The target was a DUF393 domain-containing protein from an Actinomycetota bacterium.

Target sequence: MTPSLQPLVVIYDGDCRFCRAFAQIARRVARPPGIRLLPFDDPRAARILEVVPEEVRHMSVHAADSRGLASATEAFRLILTRLRGGRLLLATGVHRVYPVVARNRSLIGRFVPDLPRPPVA

Starting nanobody, numbered sequentially along the chain: QVQLQESGGGLVQPGGSLRLSCAASGSISNFDVLGWYRQDPGKGRELVALILSLGSTFYAGSVKGRFTISRDNAKNTVYLEMSSLKPEDTAVYYCNAARASIYDEPEEFWGQGTQVTVSS

Modelled complex:
Amino acid sequence: MTPSLQPLVVIYDGDCRFCRAFAQIARRVARPPGIRLLPFDDPRAARILEVVPEEVRHMSVHAADSRGLASATEAFRLILTRLRGGRLLLATGVHRVYPVVARNRSLIGRFVPDLPRPPVA
Amino acid sequence: QVQLQESGGGLVQPGGSLRLSCAASGSISNFDVLGWYRQDPGKGRELVALILSLGSTFYAGSVKGRFTISRDNAKNTVYLEMSSLKPEDTAVYYCNAARASIYDEPEEFWGQGTQVTVSS
Repeated sequence: MTPSLQPLVVIYDGDCRFCRAFAQIARRVARPPGIRLLPFDDPRAARILEVVPEEVRHMSVHAADSRGLASATEAFRLILTRLRGGRLLLATGVHRVYPVVARNRSLIGRFVPDLPRPPVA
Repeated sequence: QVQLQESGGGLVQPGGSLRLSCAASGSISNFDVLGWYRQDPGKGRELVALILSLGSTFYAGSVKGRFTISRDNAKNTVYLEMSSLKPEDTAVYYCNAARASIYDEPEEFWGQGTQVTVSS
């Protein structure tokens, strides 16, 4: 059995309607080795984010793997690498819209279903 | 034990530029967070800029657009390019490096600081 890459750990705002919808979509379209979704209030997320200064810790999505930690646009880019079709989306540069989407997430969230948090595996 | 040494500070006129450097005695590729903080006398240190191990950056609102953090893993050095300097940027600037520990509190290291003075 060959060791495989671990899932990308994705840390997101579980109290944000838009963010929960994104997490549910990402879970469904993730390709191996996949993603592991943790809301900010999960103890494992808190441990990973201890090194991030408190004033910025909960301002964006974060992604972590064996190489390290990324936030905001770079985290979104890494998430896309783990989704079916994500590399094609990266080629378009779509990940660069993350700051605009993040700033408007409560407005955008009004137009998405109020989905539950994905299971924490 | 990693040691951090800042350099590049000094006196500069408003509108000027400086490049701060932070040389590490060991590999900086092992840190999750590298950053610059600054401190006025009698106040706490405030965050200026961060760069995360996978390239994400963050800037305080007061410096965004004027300062750029970067890293050179081959030289084990973190940089802060400061432009359009203002008198309110006058402070001691500190380099910081932090790494999560699976078993203990995060490992955190600080430099001794370098003075930046912006004055006519």

All structures and binding effects described here were computed, and none was measured.

With S56G/E108D, the binder was predicted to form its complex about as readily as the starting design. In CDR2, S56 had rested against target S71 and hydrogen-bonded to its backbone, whereas glycine only grazed target S71 and E74. The loop found other contacts that may have compensated: binder G55 and S53 made backbone hydrogen bonds with target S71 and L69, respectively, and binder L54 reached target L78. Position 108 in CDR3 had no lasting contact with either acidic side chain. The starting design remained the parent.

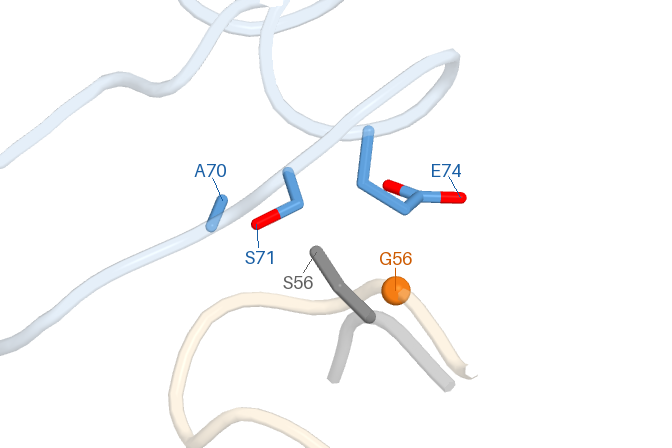
The S56G change beside target A70, S71 and E74, with the old side chain in gray, the new one in orange and target residues in blue. Dashes in these pictures mark polar contacts in a single prediction; the discussion ignores those that don't recur across predictions.

In silico, the affinity of L52Y/S56Q/A98W/A100V declined relative to the parent. In CDR2, L52 had lain against target L69 and A70, and S56 against target S71, while both CDR3 alanines had touched target V51. Every change enlarged a side chain already in contact, so crowding was a plausible cause. The candidate could not be placed reliably on the target, which left its new contacts unknown, and it was dropped.

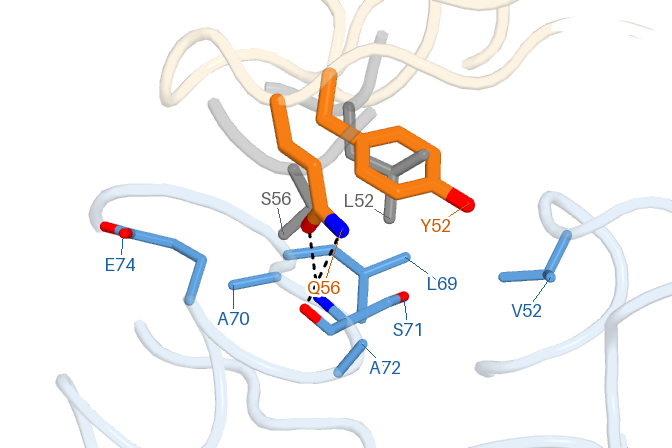
S56Q and L52Y, shown with target V52, L69, A70, S71 and E74.

The predicted consequence of A98W/R99W was weakened binding. These CDR3 neighbors had both faced target V51, A98 closely and R99 only marginally. Two adjacent indole rings may have been too bulky there, but no dependable model of the complex emerged to show it. The parent was kept.

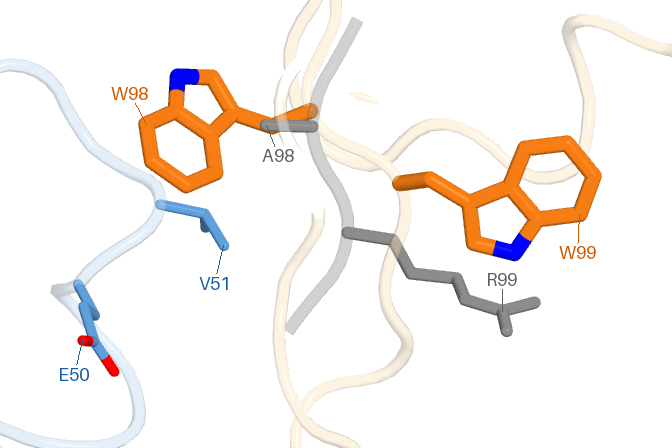
A98W and R99W near target E50 and V51.

The L54H/R99K candidate was modelled as engaging the target more strongly than the parent did. In CDR2, L54 had lain along target R67 to A70 and shared a backbone hydrogen bond with target L69. Histidine kept that bond and most of the packing, exchanged target G68 for L78, and added a hydrogen bond to target D65. Binder S53 also gained contact with target G68 and a backbone hydrogen bond with L69. In CDR3, K99 merely brushed target V51, as arginine had. Histidine, whose ring can both pack and donate a hydrogen bond to a carboxylate, therefore seemed the likelier contributor, although neither change was tested alone. This candidate became the parent.

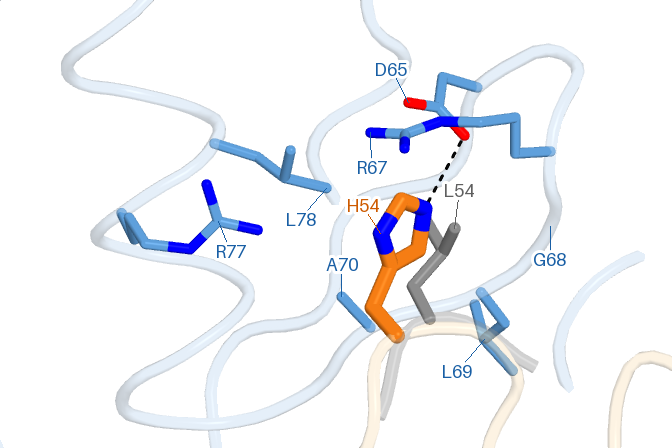
L54H among target D65, R67, G68, L69, A70 and L78.

If the binder took on L50N/L52F/H54K/A100V, its complex was expected to form far less readily than the parent's. In CDR2, L50 had contacted target P53, L52 had covered target L69 and A70, and H54 had bonded to target D65. In CDR3, A100 had met target V51. No trustworthy arrangement was obtained for the candidate. A polar amide facing proline, the loss of the histidine ring and extra bulk at positions 52 and 100 could each have contributed. None of the changes was retained.

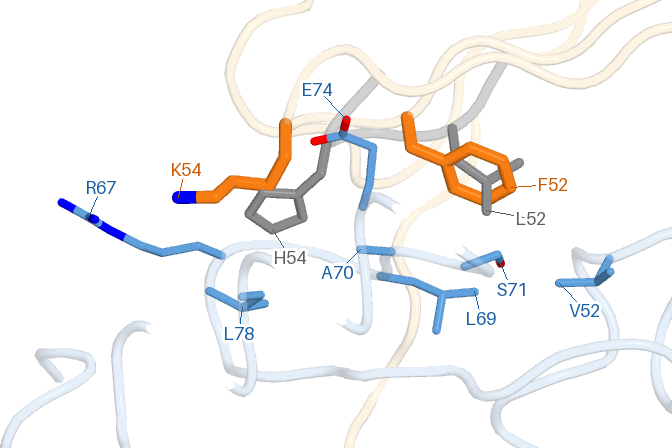
H54K and L52F with target V52, R67, L69, A70 and L78.

Computed affinity for H54L/S56A/S101G/E105Y fell below that of the parent. The CDR2 changes removed the side chains that had hydrogen-bonded to target D65 and to the backbone of target S71. In CDR3, S101 had only skimmed target R47, and E105 had held no stable contact. The lost polar groups offered one explanation, though the S56 hydroxyl had been removed earlier without net cost, and this candidate's position on the target was too uncertain to interpret. The parent stayed.

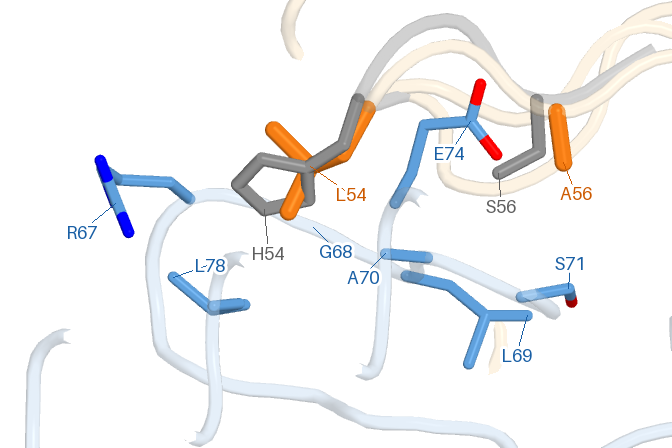
H54L and S56A alongside target R67, L69, A70, S71 and L78.

For F58H/A98E, the modelled consequence was greatly weakened binding. F58 in CDR2 had leaned on target V56 and S71, and A98 in CDR3 on target V51. Both changes brought more polar groups to sites facing a valine, and burying a glutamate without a partner would be especially costly. That remained an inference, since the new complex had no reliable structure. The candidate was discarded.

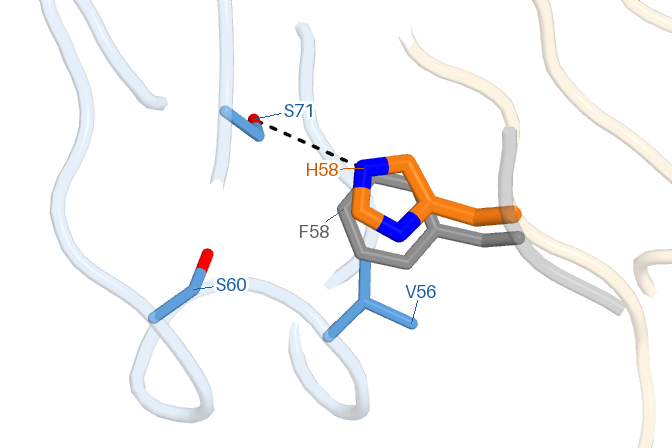
F58H near target V56, S60 and S71.

The F58Y/Y103D candidate engaged the target more strongly than the parent in the predictions. Tyrosine preserved an aromatic ring against target V56, although the contact with target S71 lapsed. In CDR3, Y103 had been just within reach of target Q6, and D103 was similarly marginal at target R47. Binder A100 also picked up target I48. An acid near an arginine might have offered some electrostatic attraction, but these small differences did not clearly explain the gain. Both changes passed into the new parent.

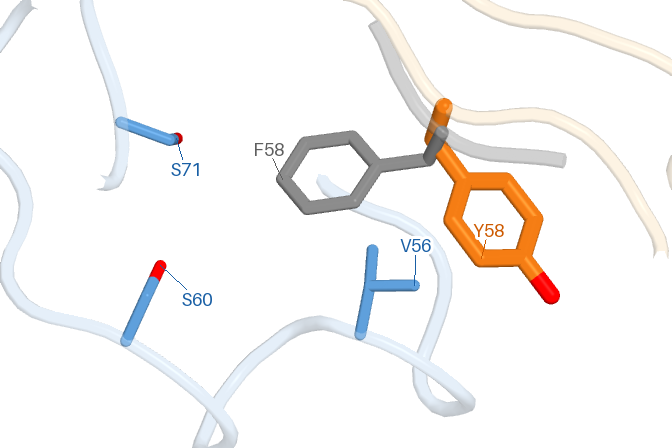
F58Y near target V56, S60 and S71.

With L52M/I102V/D104G/E108T, the complex was predicted to form more readily than the parent's. The binder shifted on the target. In CDR2, M52 gave up the leucine's packing on target L69 and A70 and only grazed S71, while binder S53 lost its contacts with target R67, G68 and L69. In CDR3, I102 had contacted target R47 and I48, but V102 sat against target A64 and D65. G104 kept the backbone hydrogen bond to target R47, which needed no side chain, and T108 lightly touched target V51, where glutamate had made no steady contact.

Unchanged binder residues also took up new roles. D32 in CDR1 settled against target G68 and hydrogen-bonded to the backbone of L69, and binder K99 bonded to the backbone of target R67. The gain may have come from this new fit along the target strand, and could not be assigned to any single change. All four were carried forward.

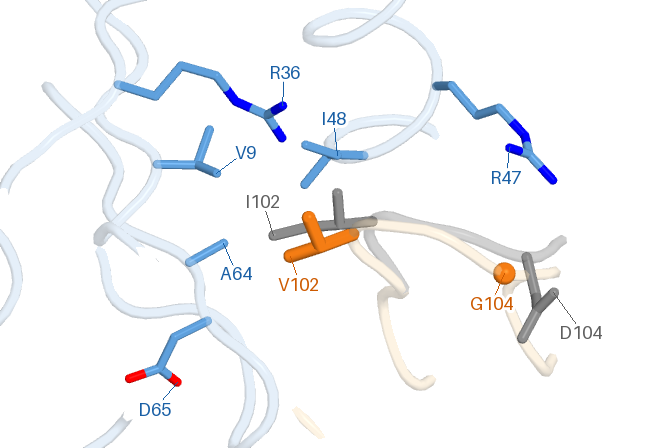
I102V and D104G, with the old binder laid onto the new pose, beside target R47, I48, A64 and D65.

In silico, A100W/G104D had lower affinity than the new parent. In CDR3, A100 had been touching target L69, whereas tryptophan lay on target I48 and V51. The restored D104 barely reached target R47, without the backbone hydrogen bond that glycine had made. The binder moved again, bringing its M52 onto target V52, L69 and A70 but pulling its D32 off target G68 and L69. The large ring may have forced an exchange in which new nonpolar packing did not repay the lost contacts. The changes were not kept.

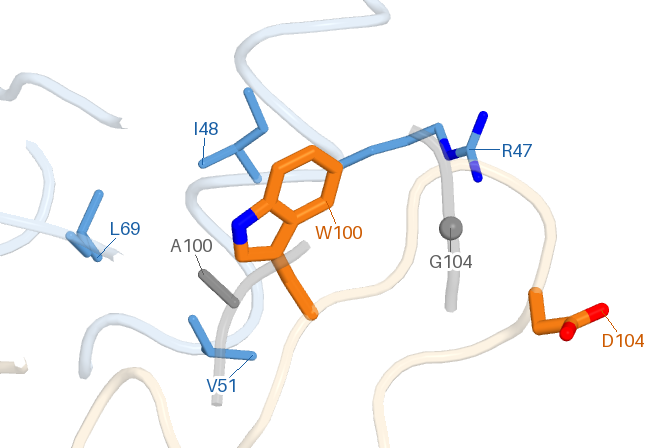
A100W and G104D with target R47, I48, V51 and L69.

The computed consequence of E105Q/P106L was much weaker binding. In the parent's CDR3, E105 had formed a salt bridge with target R47, and P106 had rested on target E50 in the same helix. Neutral Q105 held no lasting contact, and L106 lay against target V51. As the binder shifted, its D32 left target G68 and L69 for V51, and its M52 met target V52 and L69. Proline restricts the backbone, so replacing it may have disturbed the loop's shape, though that effect was not separated from the loss of charge. The parent was retained.

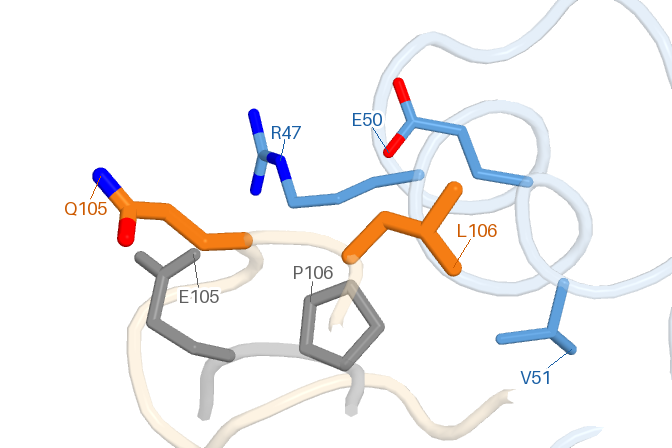
P106L and E105Q facing target R47, E50 and V51.

The D32G/S53G candidate was predicted to engage the target far less strongly than the parent did. D32 in CDR1 had packed against target G68 and L69 and hydrogen-bonded to the L69 backbone, while glycine hardly touched either residue. Position 53 in CDR2 stayed at the fringe of target L69. The losses extended to CDR3, where K99, E105 and P106 parted from target R67, R47 and E50, respectively. This suggested that D32 helped seat the whole binder, although added flexibility from G53 could also have mattered. The candidate was set aside.

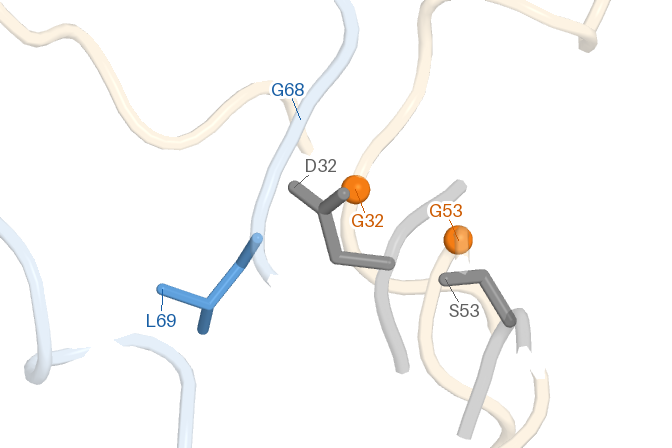
D32G and S53G next to target G68 and L69.

If the binder carried L50I/E105R, its complex was expected to form about as readily as the parent's. In CDR2, isoleucine maintained the leucine's nonpolar contact with target P53. The charge reversal in CDR3 removed the salt bridge to target R47 and left R105 without a steady partner. Binder G104 also lost its hydrogen bond to target R47, and binder P106 its contact with target E50. Unless isoleucine compensated, these contacts with the helix were worth little, which pointed to the proline as the more important loss in E105Q/P106L. The parent was unchanged.

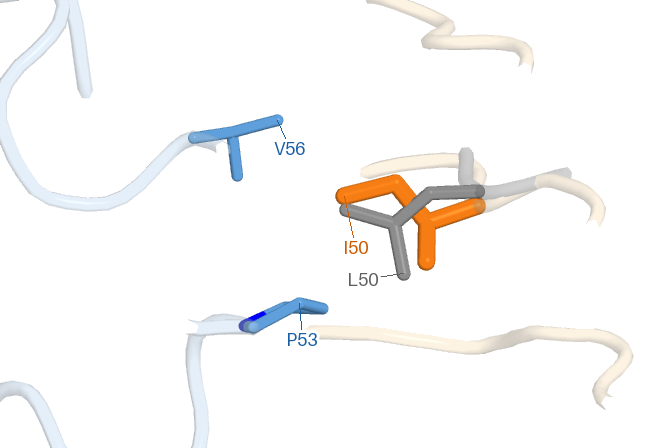
L50I beside target P53 and V56.

Modelled affinity for Y58T/P106G declined relative to the parent. Y58 in CDR2 had spanned target E55 and V56, but the smaller threonine reached only V56. In CDR3, G106 lost the proline's contact with target E50 and just brushed V51, and the salt bridge from binder E105 to target R47 disappeared. Similar CDR3 contact losses had been tolerated in the previous candidate, so the missing aromatic ring or a looser loop seemed the likelier cause. Neither change was adopted.

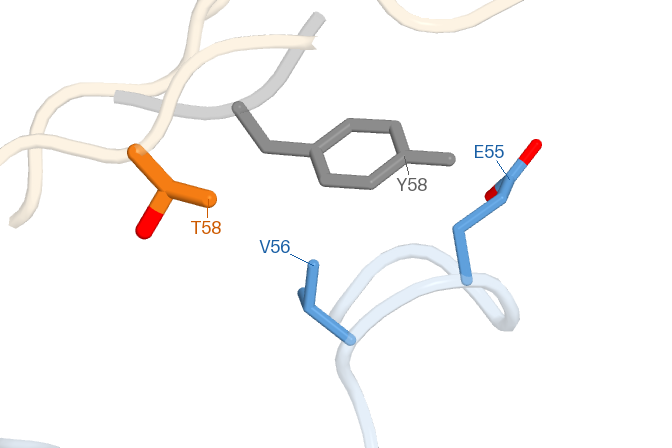
Y58T with target E55 and V56.

For V33I/H54L/K99R/D103Y, the predicted result was a large loss of binding. In CDR1, I33 added target V52 to the valine's contact with V51, and in CDR3, Y103 hydrogen-bonded to target Q6, which aspartate had scarcely reached. However, L54 in CDR2 kept only target A70 of the histidine's contacts with A70 and E74. R99 in CDR3 lost the lysine's bond to the backbone of target R67 and merely grazed V51. Binder A100, V102 and G104 also lost contacts with target L69, D65 and R47, respectively. The new contacts apparently could not offset a poorer fit around the target strand, and the parent was kept.

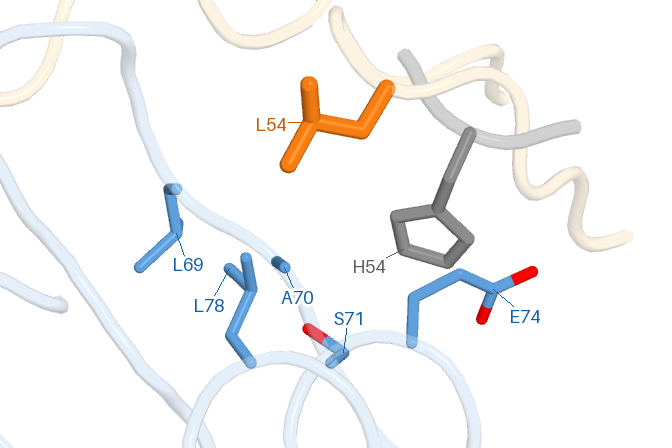
H54L near target L69, A70, S71, E74 and L78.

The best design overall was the parent established by L52M/I102V/D104G/E108T, which also carried L54H/R99K and F58Y/Y103D. It was predicted to bind far better than the starting nanobody, with moderate confidence in its modelled interface.

Final sequence: QVQLQESGGGLVQPGGSLRLSCAASGSISNFDVLGWYRQDPGKGRELVALIMSHGSTYYAGSVKGRFTISRDNAKNTVYLEMSSLKPEDTAVYYCNAAKASVDGEPETFWGQGTQVTVSS

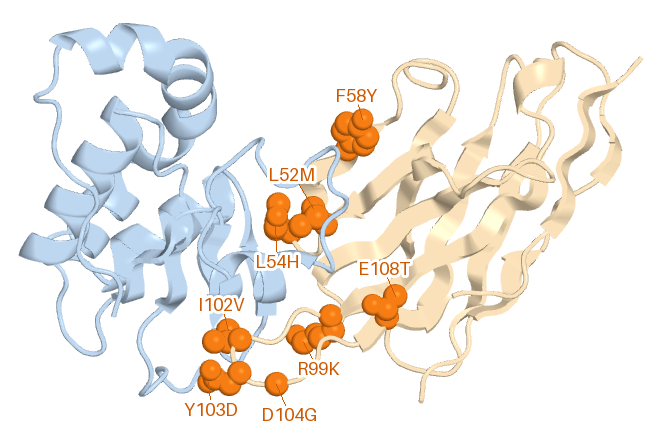
The whole final complex, with the target in pale blue, the binder in pale orange and side chains that differ from the start as orange spheres.

The predictions favored a binder that hydrogen-bonded to the target backbone at R67 and L69, here through binder K99 and D32, with histidine at binder position 54 against target A70 and E74. They also favored compact nonpolar side chains: binder V33 and A98 on target V51, binder A100 on target L69, and binder V102 on target A64 and D65. The target loop bearing P53, E55 and V56 was covered by the binder's framework L47, leucine or isoleucine at position 50, and an aromatic ring at position 58, tyrosine in the best design. Proline was favored at binder position 106, possibly for loop shape, whereas the salt bridge to target R47 appeared dispensable.

The predictions disfavored candidates with bulk or charge at binder position 98, larger residues at 100, glycines at 32 and 53 together, or replacements for H54 or P106. Because every candidate combined changes, these preferences for individual positions remained inferences.